A tryptophan near the end of a helix is the most distinctive residue of this site, its broad ring set among glutamates, small nonpolar side chains and a neighboring loop. The target is a DUF1801 domain-containing protein from Myroides pelagicus, and the binder is a nanobody. Everything said here about structures and binding is computed, not measured.

Target sequence: MSELDNYYLKKEEPLRGCLLSLRKLILKQDKQVWETTKWGGPCFMYRNRMFCFLAIDKKSKNPYLLLVEGNRLTNPLLETGNRTRMKSYPVALEEDIAVVIVEEIIQEALALYWNGIVSTK

Starting nanobody: QVQLQESGGGLVQPGGSLRLSCAASGFISSINDMRWYRQAPGEEREFVAFIFRSSSSTNYADSVKGRFTISRDNGKNTLYLQMNSLKPEDTAVYFCVARLPSGTDSWGQGTQVTVSS

Backbone model:
């Protein structure tokens, strides 16, 4: 069992199910997306570049997506908070995952890399 | 299985304007982004602009920012590129591109834009 699998499987429900669903949605968007561990949590890579983290807010205990190049994205559902580069999309545990919205956000972020706005060389 | 057809190219003087259209046909389902690329003679294809499904997220190559505007009419399945303040270096074949749900790109045949005095 990998370090990443342990990270997910040790969480309690409903958090575990939500994180596993988000993991699957992110990995499904492109064959060159892959997952590693950074700073103790899941980090999603496109080729050699980080593009998204999956994290848990310490206060609310809700998961959120953290988009590395968020400052290049204008999607109004993304939150800046105290960050200058990254933006977040919070996911409420008590609600169903808005799959279409999540997929759009992930693909919008990946488009920065597909189109060379963020270099992957 | 999306078929793309560009139109609106032509010859224009420096400082002029053109509006390119790209009509999409076939099975148009969840195309998440649409793009314009261009290719000058002897050069590789160059990114110009993209627009995402919601029309709220756009990005441009630095060379065209402020002069070109990408837009999308989802009701007509049509992508547009408004090109203002055209320069000779904008001369190229312009391609419409859609990223399919499979993760592959569908390309149009291209429309020629020539900026010459």
């Amino acid at each position: 069992m990998s370090e990443l699998d342990n990270y997910y499987l040790k969480k309690e429900e409903p958090l575990r199910g939500c994180l596993l669903s988000l993991r699957k949605l992110i990995l499904k968007q492109d064959k060159q997306v892959w997952e590693t561990t950074k700073w103790g949590g899941p980090c999603f890579m496109y080729r050699n570049r980080m593009f998204c983290f999956l994290a848990i807010d310490k206060k609310s205990k809700n998961p959120y997506l953290l988009l590395v190049e968020g400052n290049r994205l204008t999607n109004p559902l993304l939150e800046t908070g105290n960050r200058t580069r990254m933006k977040s999309y919070p996911v409420a545990l008590e609600e169903d995952i808005a799959v279409v919205i999540v997929e759009e956000i992930i693909q919008e972020a990946l488009a920065l890399y597909w189109n060379g706005i963020v270099s992957t060389k | 299985q999306v078929q793309l057809q560009e139109s609106g190219g032509g010859l224009v003087q420096p400082g002029g304007s053109l509006r390119l259209s790209c009509a999409a046909s076939g099975f148009i389902s969840s195309i998440n982004d649409m793009r314009w690329y261009r290719q000058a003679p002897g050069e590789e294809r160059e990114f110009v602009a993209f627009i995402f499904r919601s029309s709220s997220s756009t990005n441009y190559a630095d060379s065209v920012k402020g002069r070109f505007t990408i837009s999308r009419d989802n009701g007509k399945n049509t992508l547009y590129l408004q090109m203002n303040s055209l320069k000779p270096e904008d001369t190229a074949v312009y391609f419409c591109v859609a990223r399919l749900p499979s993760g592959t790109d569908s390309w149009g045949q291209g429309t020629q834009v020539t900026v010459s005095s």

Numbering is sequential along each chain, with no antibody scheme applied. Each variant is made from the running best and compared with it.

## Variant 1: Ser56Gly

Ser56Gly removes a side chain from the nanobody's CDR2. The starting design has no reliable placement on the target, so Ser56 has no known partners. The mutation is predicted to be damaging. The placement stays uncertain, leaving no contacts to explain why.

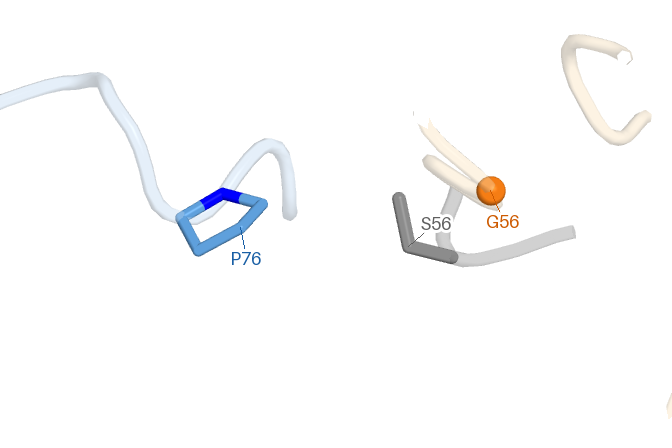
Ser56Gly near target Pro76, with the old side chain in gray, the new in orange and target residues in blue. These views use one predicted model apiece and draw its polar contacts as dashes; the text counts only contacts that most of the models share.

## Variant 2: Arg99His

Arg99His replaces a long, charged CDR3 side chain, also without assignable contacts, with a compact ring. This variant underperforms in silico. It too lacks a trustworthy pose, so the cause is unclear.

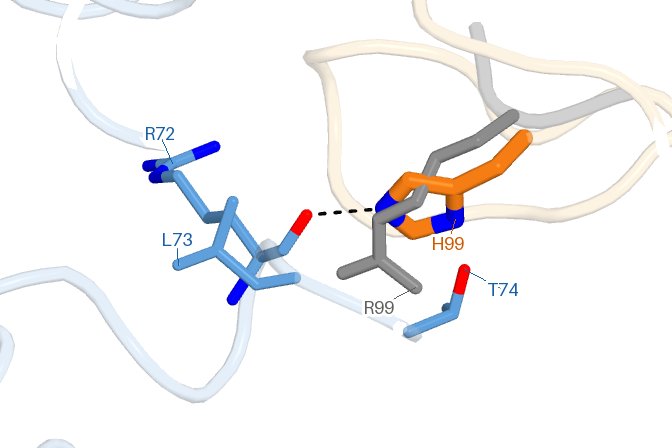
Arg99His with target Arg72, Leu73 and Thr74, the old binder overlaid on the new pose.

## Variant 3: Phe52Gly

Phe52Gly strips an aromatic ring, whose partners are unknown, from CDR2. The change is computed to be unfavorable. No dependable binding mode emerges, and the starting design remains the running best.

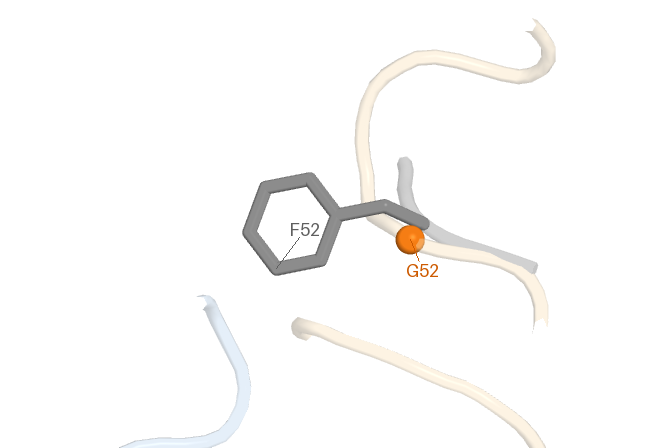
Phe52Gly, with the old binder overlaid on the new pose and no target residue close enough to draw.

## Variant 4: Phe52Met

Phe52Met exchanges the same ring for a flexible, nonpolar chain. It is predicted to stabilize the complex greatly and is carried forward. The nanobody now has a defined pose, with Met52 lying against target Glu104, Gln107 and Glu108. These polar residues have nonpolar stems, and methionine can probably bend along them where a rigid ring fits poorly and glycine offers nothing.

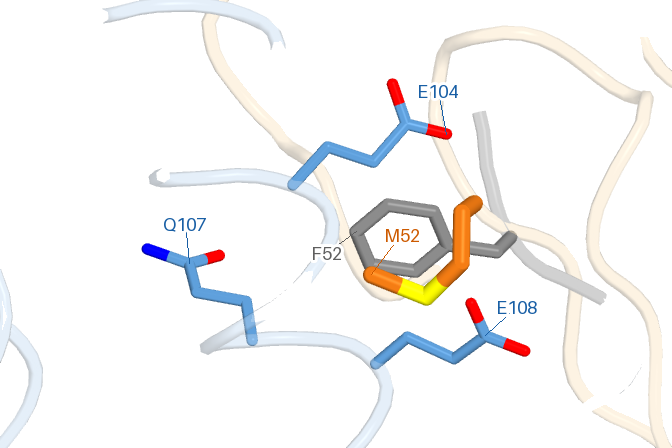
Phe52Met with target Glu104, Gln107 and Glu108.

## Variant 5: Asp33Met

Asp33Met alters a CDR1 residue that rests against target Trp114 and hydrogen-bonds to Asn115. The variant outperforms the running best in silico and replaces it. Met33 gives up that bond but covers target Ala111 as well as Trp114, a patch that likely suits a nonpolar chain better than a charge. Although some packing is lost elsewhere, nanobody Arg53 and Ser55 gain hydrogen bonds to target Glu104.

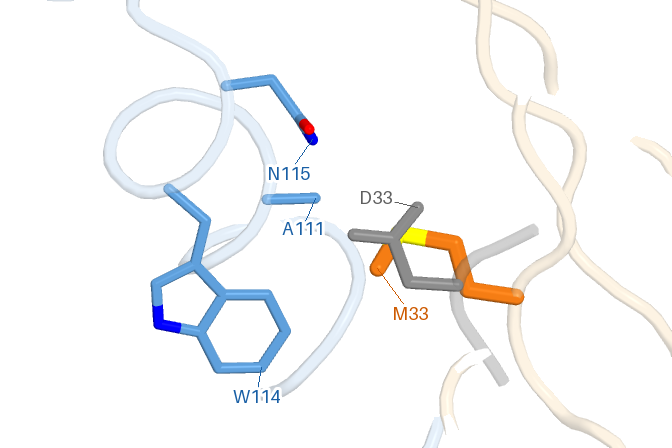
Asp33Met with target Ala111, Trp114 and Asn115.

## Variant 6: Met33Ser

Met33Ser puts a small polar residue where methionine covers target Ala111 and Trp114. The mutation is predicted to be severely damaging, and the pose becomes uncertain again. Serine is probably too short to supply either methionine's packing or the contacts that aspartate made.

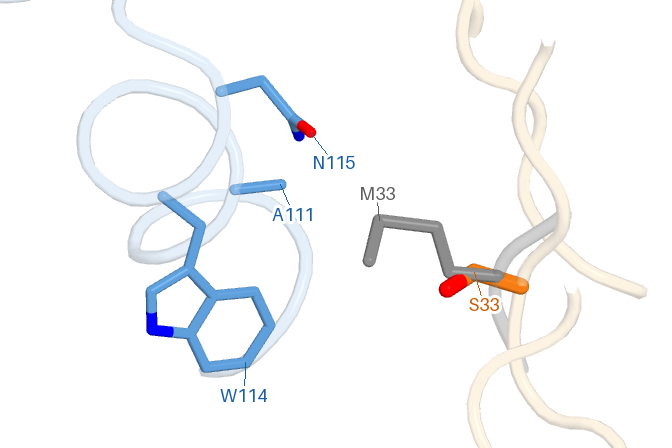
Met33Ser with target Ala111, Trp114 and Asn115, the variant overlaid on the earlier design's pose.

## Variant 7: Phe50Ile

Phe50Ile changes a CDR2 ring that sits against target Glu108, Ala111 and Ile117. This is computed to be highly unfavorable. Ile50 only grazes target Ala111 and Asn115, while nanobody Met33 takes over from Met52 at target Gln107. A shorter, branched chain apparently cannot span the surface that the ring covers.

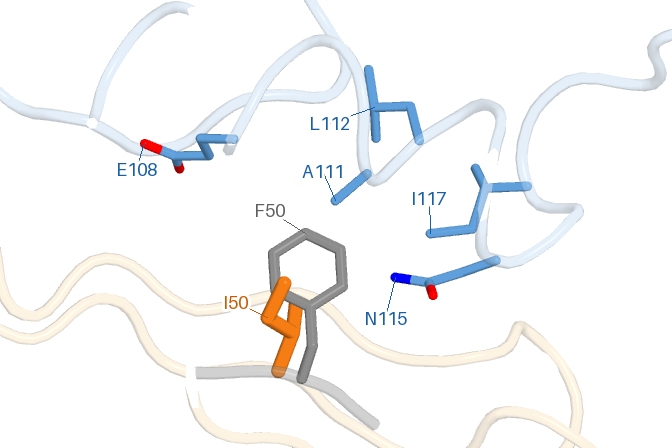
Phe50Ile with target Glu108, Ala111, Leu112, Asn115 and Ile117.

## Variant 8: Met52His

Met52His replaces the chain running along target Glu104, Gln107 and Glu108. It is predicted to destabilize the complex sharply, and no reliable pose survives. Histidine can form hydrogen bonds, but like phenylalanine it is a rigid ring, which suggests that shape matters more here than polarity.

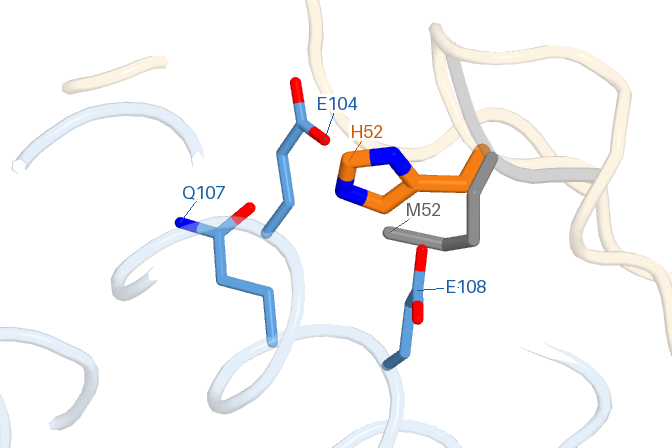
Met52His with target Glu104, Gln107 and Glu108.

## Variant 9: Ser57Phe

Ser57Phe enlarges a CDR2 residue that touches target Thr74 and hydrogen-bonds to Glu108 and the backbone of Asn75. The variant underperforms in silico. Phe57 lies against target Leu73, Thr74, Glu108 and Leu112 but cannot make the hydroxyl's bonds. Nanobody Phe50 also loses target Glu108 and Ile117, and Tyr37 its bond to Asn115. These losses seem to outweigh the added packing and a new salt bridge from nanobody Arg99 to target Asp30.

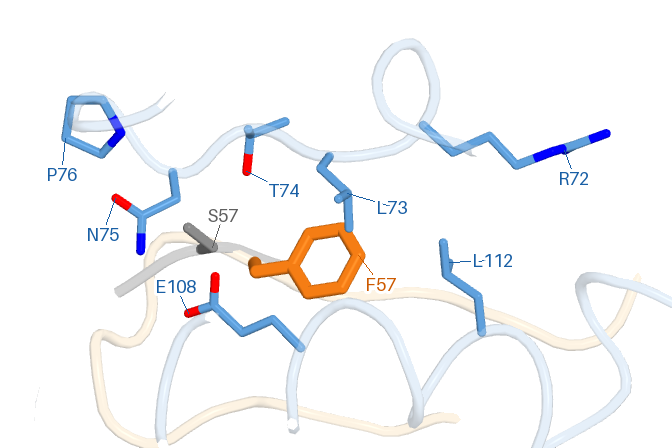
Ser57Phe with target residues Arg72 through Pro76, Glu108 and Leu112.

## Variant 10: Phe50Leu

Phe50Leu returns to the ring contacting target Glu108, Ala111 and Ile117. A large destabilization of the complex is predicted. Leu50 makes only glancing contact with target Ala111 and Asn115, and nanobody Asn32 and Met52 both lose Gln107. With leucine and isoleucine behaving alike, the position appears to need a ring's breadth, beyond mere hydrophobicity.

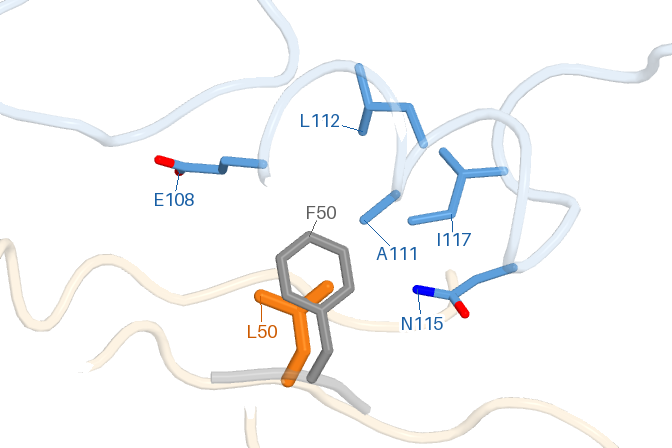
Phe50Leu with target Glu108, Ala111, Leu112, Asn115 and Ile117.

## Variant 11: Arg99Gly

Arg99Gly removes a CDR3 side chain that now leans on target Trp114 and hydrogen-bonds to the backbone of Gln29. The mutation is predicted to be tolerated, with no real gain, and is not kept. Gly99 has no lasting target contact. Other contacts come and go, including a new salt bridge from nanobody Arg53 to target Glu104, which may help offset the loss.

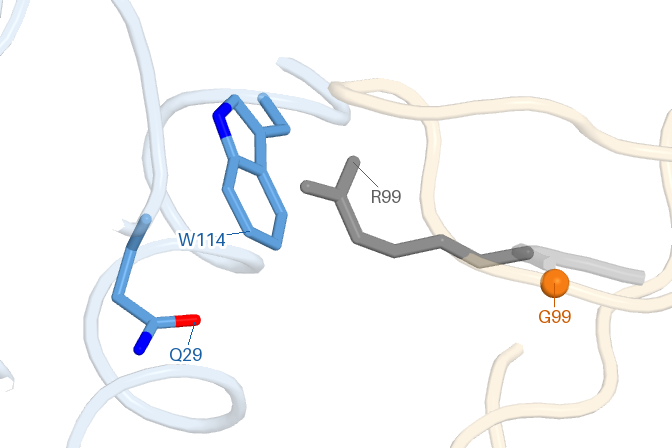
Arg99Gly with target Gln29 and Trp114.

## Variant 12: Ser54Asn

Ser54Asn changes a CDR2 residue that hydrogen-bonds to target Glu104 through both backbone and side chain. The result is computed to be neutral, and the running best stands. Asn54 keeps the backbone bond and trades the other for packing against the same glutamate, apparently an even exchange.

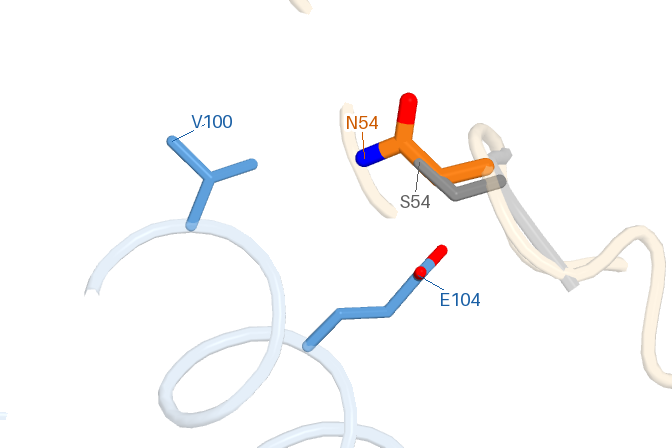
Ser54Asn with target Val100 and Glu104.

## Variant 13: Ser102Asp

Ser102Asp adds a negative charge at a CDR3 position with no persistent target contact. In silico it performs about as well as the running best and is not adopted. Asp102 also stays clear of the target, which probably explains the indifference.

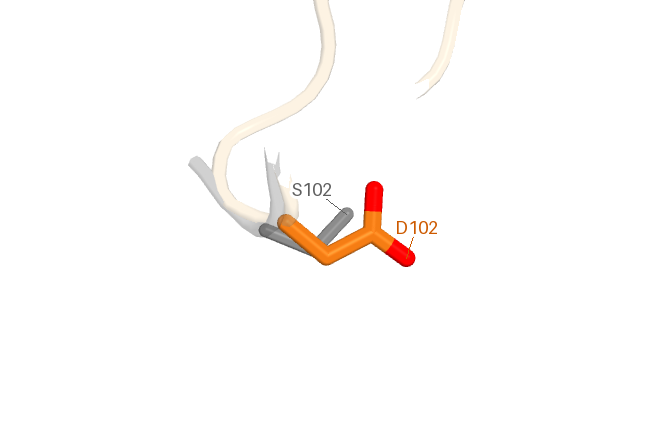
Ser102Asp, with no target residue near enough to draw.

## Variant 14: Thr58Ser

Thr58Ser trims a methyl group from a CDR2 residue whose backbone hydrogen-bonds to target Thr74. The change is predicted to be tolerated without benefit, so threonine stays. Ser58 keeps the bond, as expected for an interaction that does not use the side chain.

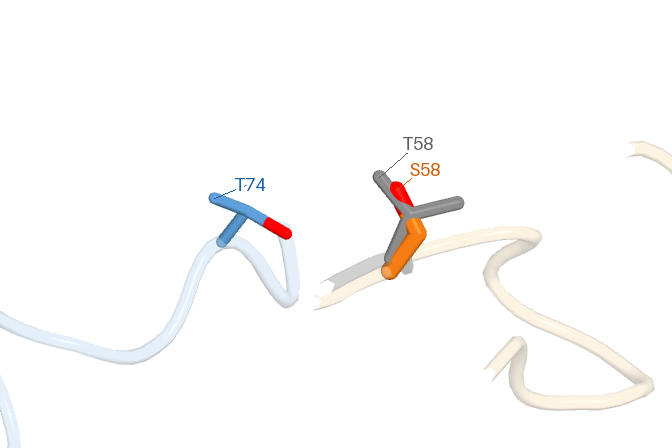
Thr58Ser with target Thr74.

## Variant 15: Ser55Tyr

Ser55Tyr introduces a large ring in CDR2, where serine's backbone and hydroxyl hydrogen-bond to target Glu104. The mutation is predicted to be advantageous and joins the running best. Tyr55 gives up those bonds and settles against target Pro76 and Leu77, nonpolar loop residues well suited to an aromatic face. Glu104 meanwhile gains a salt bridge from nanobody Arg53 and packing from Asn32. The likely benefit is covering the loop while keeping the glutamate partnered.

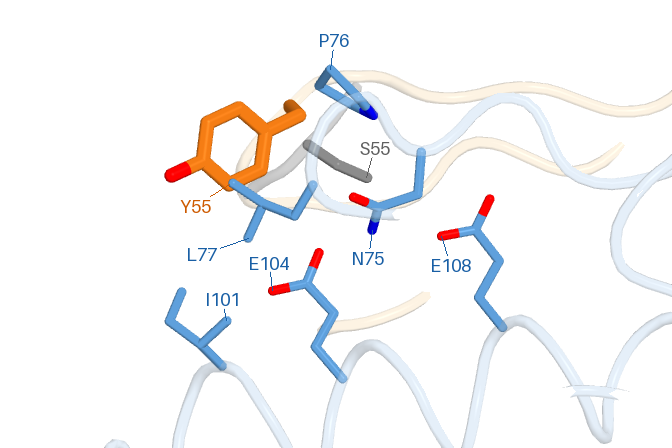
Ser55Tyr with target Asn75, Pro76, Leu77, Ile101, Glu104 and Glu108.

## Variant 16: Arg35Leu

Arg35Leu replaces a CDR1 residue that hydrogen-bonds to target Asn115. This is computed to be unfavorable. Leu35 merely brushes Asn115, and nanobody Asn32, Met52 and Arg99 lose contacts with target Glu104, Gln107 and Gln29, respectively. Leucine probably lacks both the reach and the polar tip needed here.

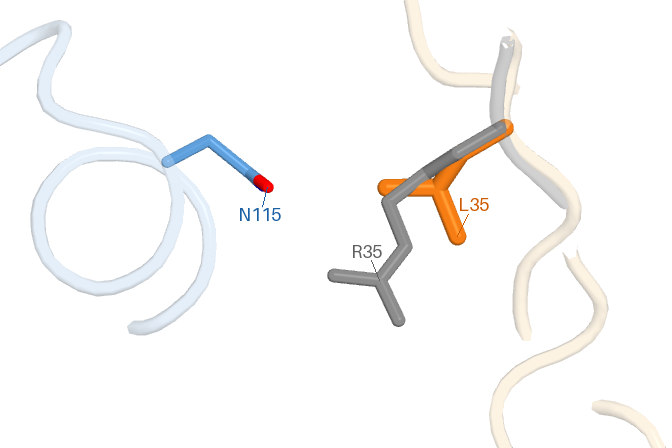
Arg35Leu with target Asn115.

## What the target wants

The best design overall is variant 15, carrying Asp33Met + Phe52Met + Ser55Tyr. It far outperforms the start in silico, and its interface is confidently predicted.

Final nanobody: QVQLQESGGGLVQPGGSLRLSCAASGFISSINMMRWYRQAPGEEREFVAFIMRSYSSTNYADSVKGRFTISRDNGKNTLYLQMNSLKPEDTAVYFCVARLPSGTDSWGQGTQVTVSS

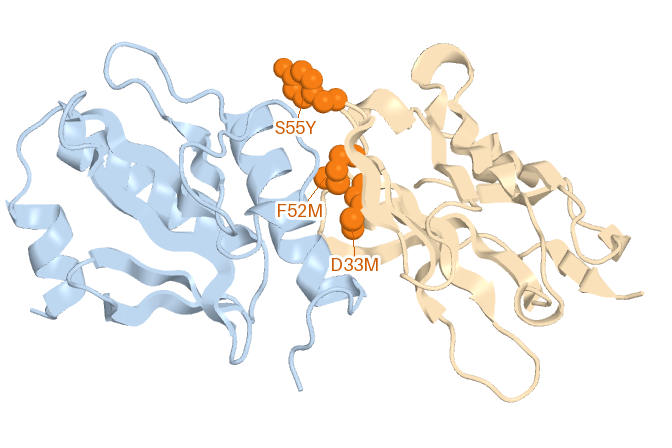
The final complex, with the target in pale blue, the binder in pale orange and side chains that differ from the start as orange spheres.

The predictions favor nonpolar side chains of the right shape along the target helix: flexible methionine at nanobody position 52 over target Glu104, Gln107 and Glu108, another at 33 over Ala111 and Trp114, and a broad aromatic ring at 50 against Glu108 and Ala111. Tyrosine at nanobody position 55 extends this cover to the target's Pro76 and Leu77.

They also favor polar partners around that packing: a small hydroxyl at nanobody position 57 for target Glu108, and a long hydrogen-bond donor at 35 for Asn115. Nanobody Arg53 and Ser54 engage target Glu104 in the model. Positions 54, 58 and 102 accept the substitutions tried, and 99 accepts glycine once the pose is established.

The predictions argue against rings or glycine at nanobody position 52, serine at 33, branched aliphatic chains at 50, a bulky ring at 57 and leucine at 35.